Changing a nanobody against an XRE family regulator

The target is an XRE family transcriptional regulator from Bacillota, or possibly one domain of it: MKNNQMEIKLKEIMDKQGMTIDELKRNVQIDPVLLDGMYNEGLFDDTKVGVQTISELMIALNISKINELVPKVK

The starting nanobody, numbered sequentially rather than by an antibody scheme: QVQLVESGGALVQPGGSLRLSCAASGFTVEPQIIRWYRQAPGKEREWVAGMYGILGRTSYEDSVKGRFTISRDDARNTVYLQMNSLKPEDTAVYYCNVFLDRQYWGQGTQVTVSS

Folding the sequences together gives this model.
Amino acid sequence: MKNNQMEIKLKEIMDKQGMTIDELKRNVQIDPVLLDGMYNEGLFDDTKVGVQTISELMIALNISKINELVPKVK
Amino acid sequence: QVQLVESGGALVQPGGSLRLSCAASGFTVEPQIIRWYRQAPGKEREWVAGMYGILGRTSYEDSVKGRFTISRDDARNTVYLQMNSLKPEDTAVYYCNVFLDRQYWGQGTQVTVSS
């Protein structure tokens, strides 16, 4: 029943980098409500969050492998 | 050995300008997340500006946007913070930061904006 929900390690990566949610919001073009949800819950709805949003986060976090951010993607 | 060395901090009058430098060694700045932070007396260190990755996307804290500019000179392996229209509330120690395997910090450079 949770087929649309995907794990995202956003908070864990940000904590390691010392990046706050406020800093991230200024660095990306993502709906701030959506970003807050991903940050606080560690989940996203894969029918509402697509490749462009994930790519934007990877650029802002300077990561090159999608499975570091979204561990169940192959 | 990773090292960051800030310089350029000074005493200036309100409305003045300064250019801070962060000379990096032990790594190449171009592909990295490089940030400027500042810490005023009795306050927590706060993020000011960042340059993110090889594309060099920049972002700024709201109170400095339009007045401060982060840039880098890849040939000199150096990051800059150009600070214009300085205000007394900009008074702080300014720190350069890089994230590699962990966060690394410089020693800081004092900026004082006072009449």

The site covers the target's helical residues K16, Q17, E23, R26, N27, E56 and I59 to L61, along with loop residues G18, M19, V28 and N62. The nanobody meets it with all three CDR loops and with framework residues W47 and D62. All structures and outcomes here come from a prediction model, and real binding may differ.

Each mutant is built on and compared with the reference, meaning the best design so far. All changes are in the nanobody.

1. What does E30->S/G53->N, in CDR1 and CDR2, do? Result: the calculation favors it, and it becomes the reference. Position 30 makes no lasting contact either way, while N53 grazes target I59 as well as the N62 that glycine brushed. Nearby, nanobody R57 gains a further hydrogen bond to target N27 and packs against target I59, and nanobody D62 settles against target R26. Better seating of these neighbors may explain the gain, but neither change can be credited alone.

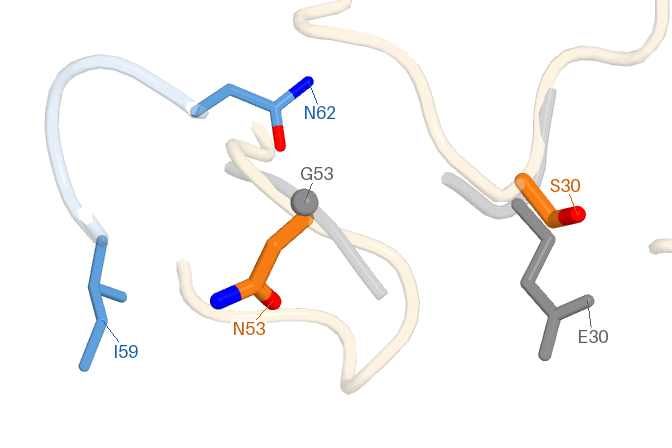
G53->N and E30->S with target I59 and N62, showing old side chains in gray, new ones in orange and target residues in blue. Each close-up shows one of several predicted models, with close polar atoms joined by dashes; the text goes by what most predictions agree on, which may be fewer bonds.

2. How does I33->A/R57->G, in CDR1 and CDR2, fare? Result: it is strongly disfavored. The model cannot place this mutant reliably. In the reference, I33 rests on target N62, while R57 hydrogen-bonds to target N27 and forms a salt bridge with E56. Alanine and glycine probably leave too little side chain to do those jobs.

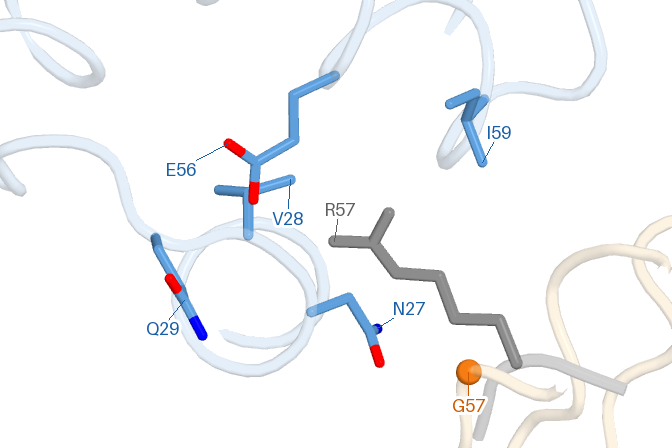
R57->G with target N27, E56 and I59.

3. What about F99->L in CDR3? Result: the calculation strongly disfavors it. F99 lies against target K16 and Q17, and with leucine no dependable binding arrangement emerges. Both residues are hydrophobic, but a flat ring may cover these long target side chains better than a smaller, branched group.

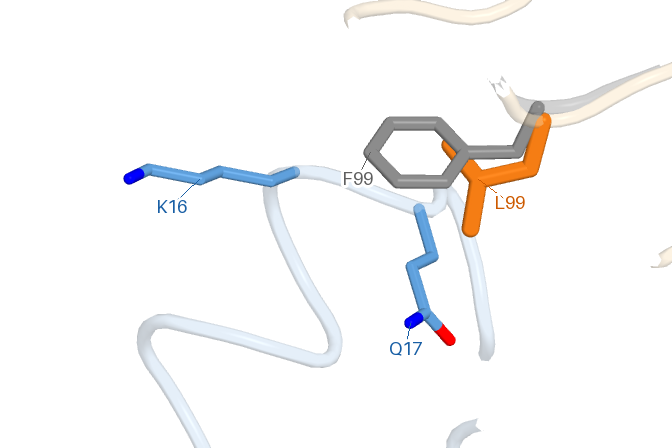
F99->L, laid onto the reference's pose, with target K16 and Q17.

4. Where does P31->T/I33->L, both in CDR1, lead? Result: this pair is heavily disfavored. P31's backbone hydrogen bond and I33's packing, both with target N62, fade to glancing contacts. Nanobody L55 picks up target I59, but the contacts that R57 and nanobody D62 gained in mutant 1 disappear. Proline's rigidity and isoleucine's shape may both help position the loop.

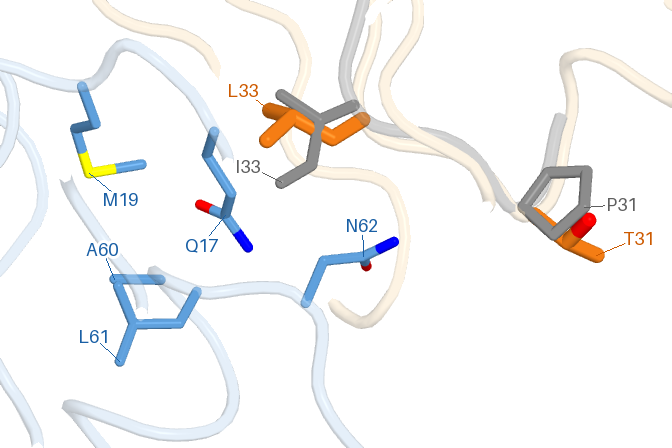
I33->L and P31->T with target Q17, M19, L61 and N62.

5. What happens with S59->R in CDR2? Result: it is disfavored by a wide margin, with no trustworthy docked structure. The nanobody's serine fits against target R26 and N27. Arginine probably crowds that spot, and it also brings a positive charge next to R26.

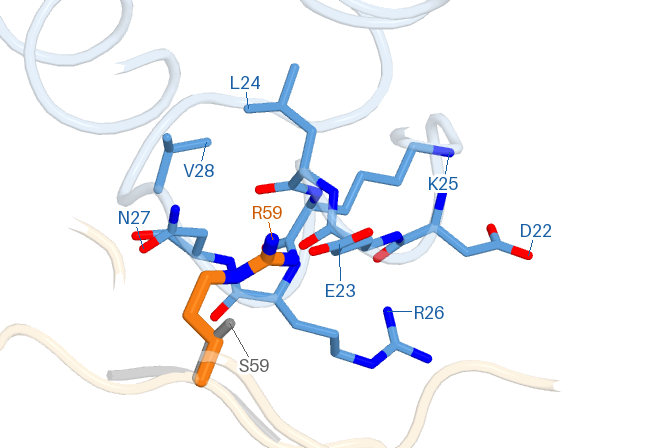
S59->R, laid onto the reference's pose, with target E23, R26 and N27.

6. And S59->Y/F99->N, in CDR2 and CDR3? Result: the calculation comes down strongly against it, and the nanobody's placement is uncertain. Tyrosine adds bulk by target R26 and N27, while asparagine removes the ring from target K16 and Q17. Either could be responsible, since both positions have already proved sensitive alone.

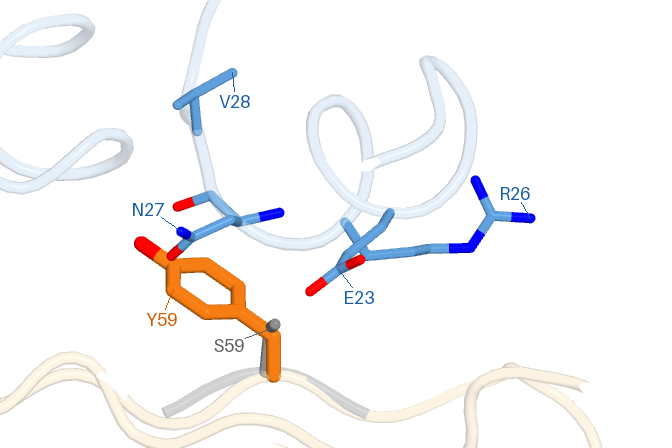
S59->Y, laid onto the reference's pose, with target E23, R26 and N27.

7. What does R35->I in CDR1 do? Result: it is strongly disfavored, leaving no convincing complex. R35 hydrogen-bonds to the backbone of target Q17 and G18 and forms a salt bridge with E23. Isoleucine can do neither, which probably leaves those polar groups short of a partner.

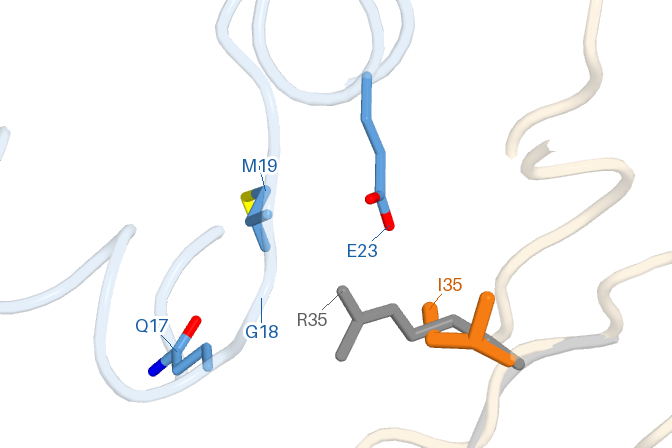
R35->I, laid onto the reference's pose, with target Q17, G18 and E23.

8. How does Y52->L/R57->V, both in CDR2, compare? Result: the reference is favored by far, and the mutant finds no settled position. Y52 lies across target M19, E23 and N27 and hydrogen-bonds to E23, while R57 links target N27 and E56. The aliphatic replacements can supply neither side-chain hydrogen bonds nor charge, a likely cause of the drop.

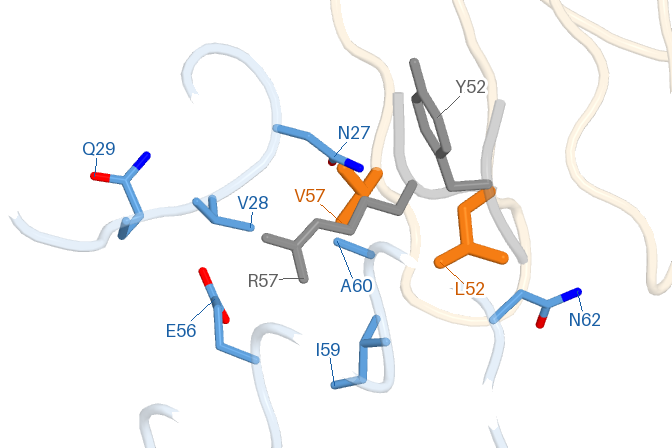
Y52->L and R57->V, laid onto the reference's pose, with target N27, E56, I59 and A60.

9. What comes of Y52->M/F99->W, in CDR2 and CDR3? Result: the calculation heavily disfavors it and yields no reliable complex. Methionine lacks tyrosine's hydroxyl for target E23, and tryptophan may be too large for the spot by target K16 and Q17. Their separate effects are unknown.

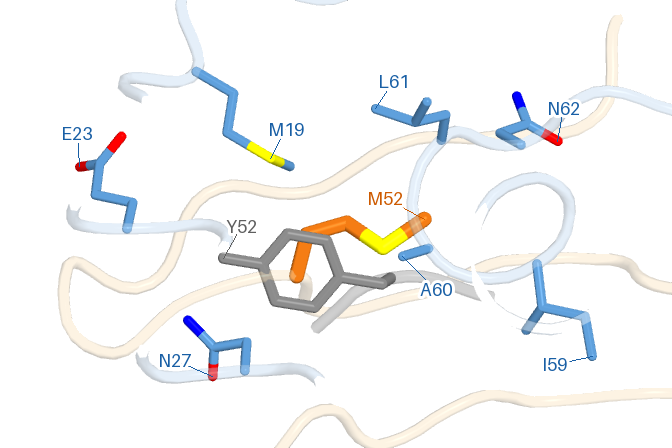
Y52->M with target M19, E23 and N27.

10. What about I33->L/N53->Y, in CDR1 and CDR2? Result: it is strongly disfavored, and the model is unsure where it docks. Leucine shifts the branch point of the side chain that rests on target N62. Tyrosine puts a large ring where asparagine only skims target I59 and N62. Either could disturb the fit.

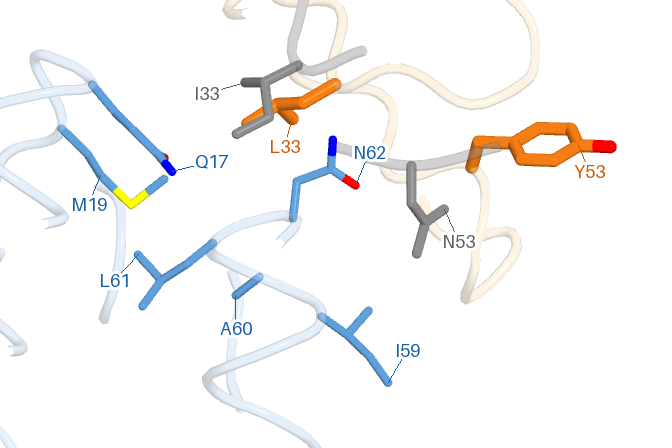
I33->L and N53->Y with target Q17, M19, I59 and N62.

11. How does I34->K in CDR1 fare? Result: it is favored by the calculation and becomes the reference. Neither residue holds a contact with the target, but the neighbors adjust. I33 now packs on target Q17, and R35 packs on target E23 while giving up its hydrogen bond to G18. The benefit therefore seems indirect. This position usually faces a nanobody's core, so a lysine here deserves a check on folding.

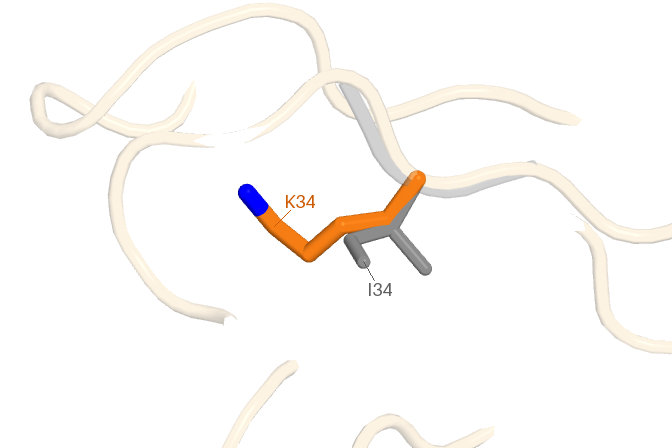
I34->K, with no target residue close enough to draw.

12. What does N53->D/F99->L, in CDR2 and CDR3, do? Result: a large step back, strongly disfavored and without a credible docking. Aspartate adds a negative charge near target I59 and N62, and leucine removes the ring from target K16 and Q17. Given mutant 3, the leucine may be explanation enough.

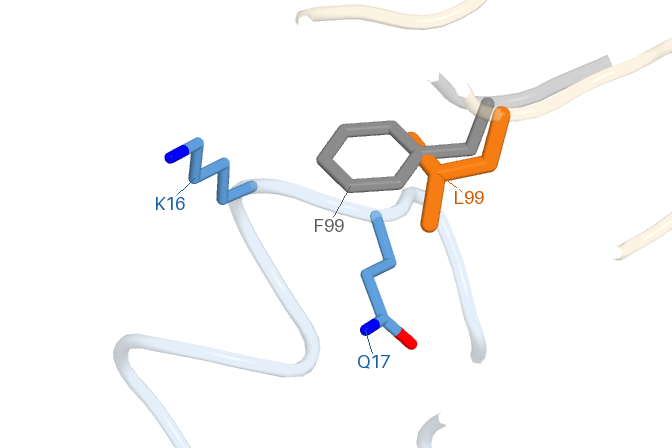
F99->L with target K16 and Q17.

13. And Q32->R/R35->I, both in CDR1? Result: the calculation strongly disfavors the pair and cannot place it with confidence. Q32 only brushes target N62, whereas R35 holds target Q17 and E23. An arginine elsewhere in the loop apparently cannot stand in for the one at 35.

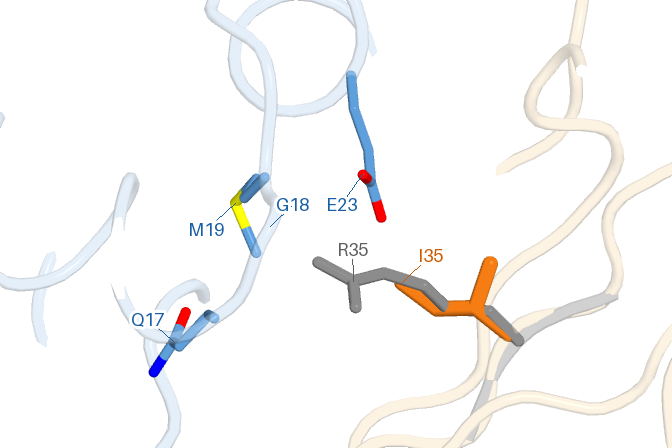
R35->I, laid onto the reference's pose, with target Q17, G18 and E23.

14. What happens with R57->N in CDR2? Result: it is disfavored, though less severely than mutant 13. Asparagine loses the salt bridge to target E56 and the hydrogen bonds to N27, and only grazes target I59. Nanobody N53 gains a hydrogen bond to that residue's backbone, but nanobody S59 slips off N27. Polarity without arginine's reach and charge seems insufficient.

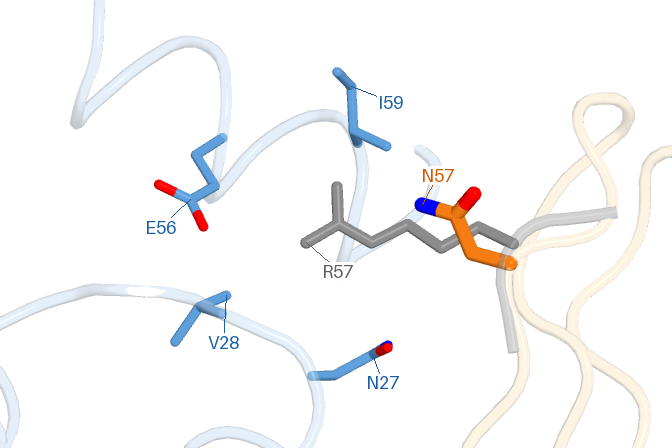
R57->N with target N27, E56 and I59.

15. Where does F99->L/L100->A, both in CDR3, lead? Result: it is heavily disfavored, with no well-defined complex. L100 has no lasting target contact, so the lost ring against target K16 and Q17 is the likelier cause.

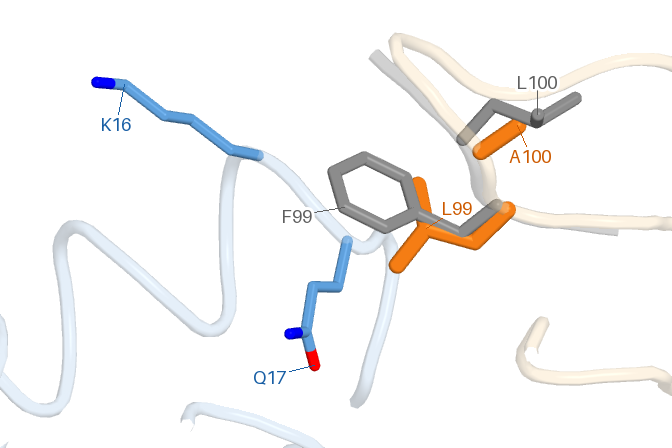
F99->L and L100->A with target K16 and Q17.

16. How does Y52->L/D101->S, in CDR2 and CDR3, compare? Result: the calculation disfavors it. Leucine keeps target M19 and N27 and adds A60, but loses all contact with E23. Position 101 skims target K16 either way. Nanobody N53 and S59 gain hydrogen bonds to target I59 and N27 respectively, while R57 loses one to N27. The missing link to E23 is a plausible cost, although the other change may contribute.

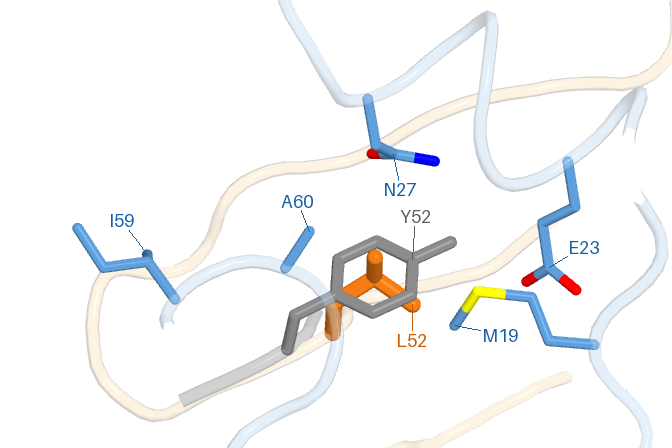
Y52->L with target M19, E23, N27 and A60.

17. What about R35->Y/F99->S, in CDR1 and CDR3? Result: it is disfavored by a large margin, and its position on the target is unresolved. Tyrosine can donate a hydrogen bond but cannot form a salt bridge with target E23. Serine offers little surface to target K16 and Q17.

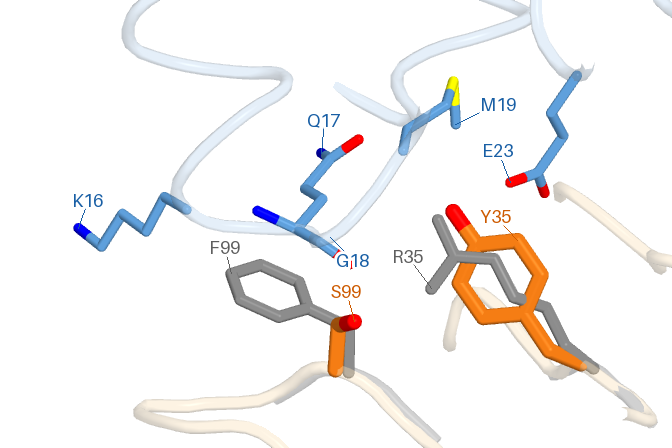
R35->Y and F99->S, laid onto the reference's pose, with target K16, Q17 and E23.

18. What does F99->L in CDR3 do alone, now that the reference carries K34? Result: the calculation again strongly disfavors it. This time the contacts can be read: leucine keeps target Q17 but loses K16. Nanobody I33 also stops packing on Q17, and R35 on target E23. The ring seems to help seat CDR1 as well as making its own contacts.

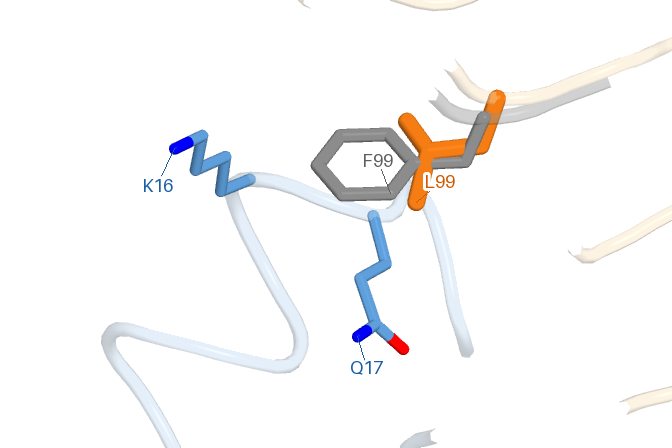
F99->L with target K16 and Q17.

19. How does R57->Y in CDR2 fare? Result: it is disfavored. Tyrosine still packs on target I59 but loses the salt bridge to E56 and the hydrogen bonds to N27. Nanobody S59 trades its packing on N27 for a hydrogen bond. As with asparagine, the missing charge and polar contacts probably matter, and packing does not make up for them.

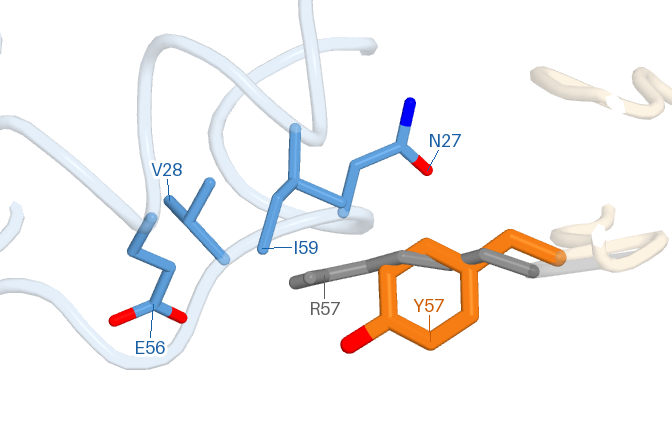
R57->Y with target N27, E56 and I59.

The best design overall is mutant 11, which carries E30->S/I34->K/G53->N: QVQLVESGGALVQPGGSLRLSCAASGFTVSPQIKRWYRQAPGKEREWVAGMYNILGRTSYEDSVKGRFTISRDDARNTVYLQMNSLKPEDTAVYYCNVFLDRQYWGQGTQVTVSS

The calculation strongly favors it over the start, and its predicted interface is moderately confident.

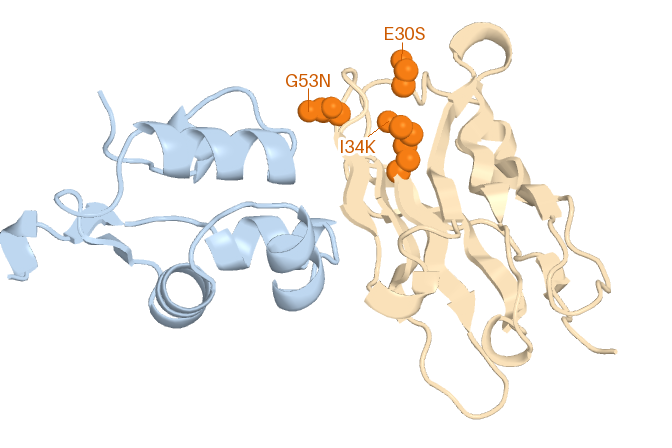
The final complex, with the target in pale blue, the nanobody in pale orange and the side chains that differ from the start as orange spheres.

So what does this target want from a binder? The predictions favor long, positively charged side chains facing its acidic residues: nanobody R35 for target E23 and the Q17 backbone, and R57 for target E56 and N27. They also favor phenylalanine at 99 against target K16 and Q17, and a small residue, serine, at 59 beside target R26 and N27.

Y52 appears to suit target M19 and E23 by combining a ring with a hydroxyl, and P31 and I33 appear to suit target N62, though these were only changed in pairs. Nanobody W47 (on target E23 and R26), D62 (on R26) and Q103 (on Q17) complete the modelled interface but were never varied.

The predictions argue against replacing either arginine with a neutral residue, adding bulk at nanobody position 59, or swapping F99 for leucine. The favored changes lie at positions with little or no target contact, where they seem to help the existing contacts settle.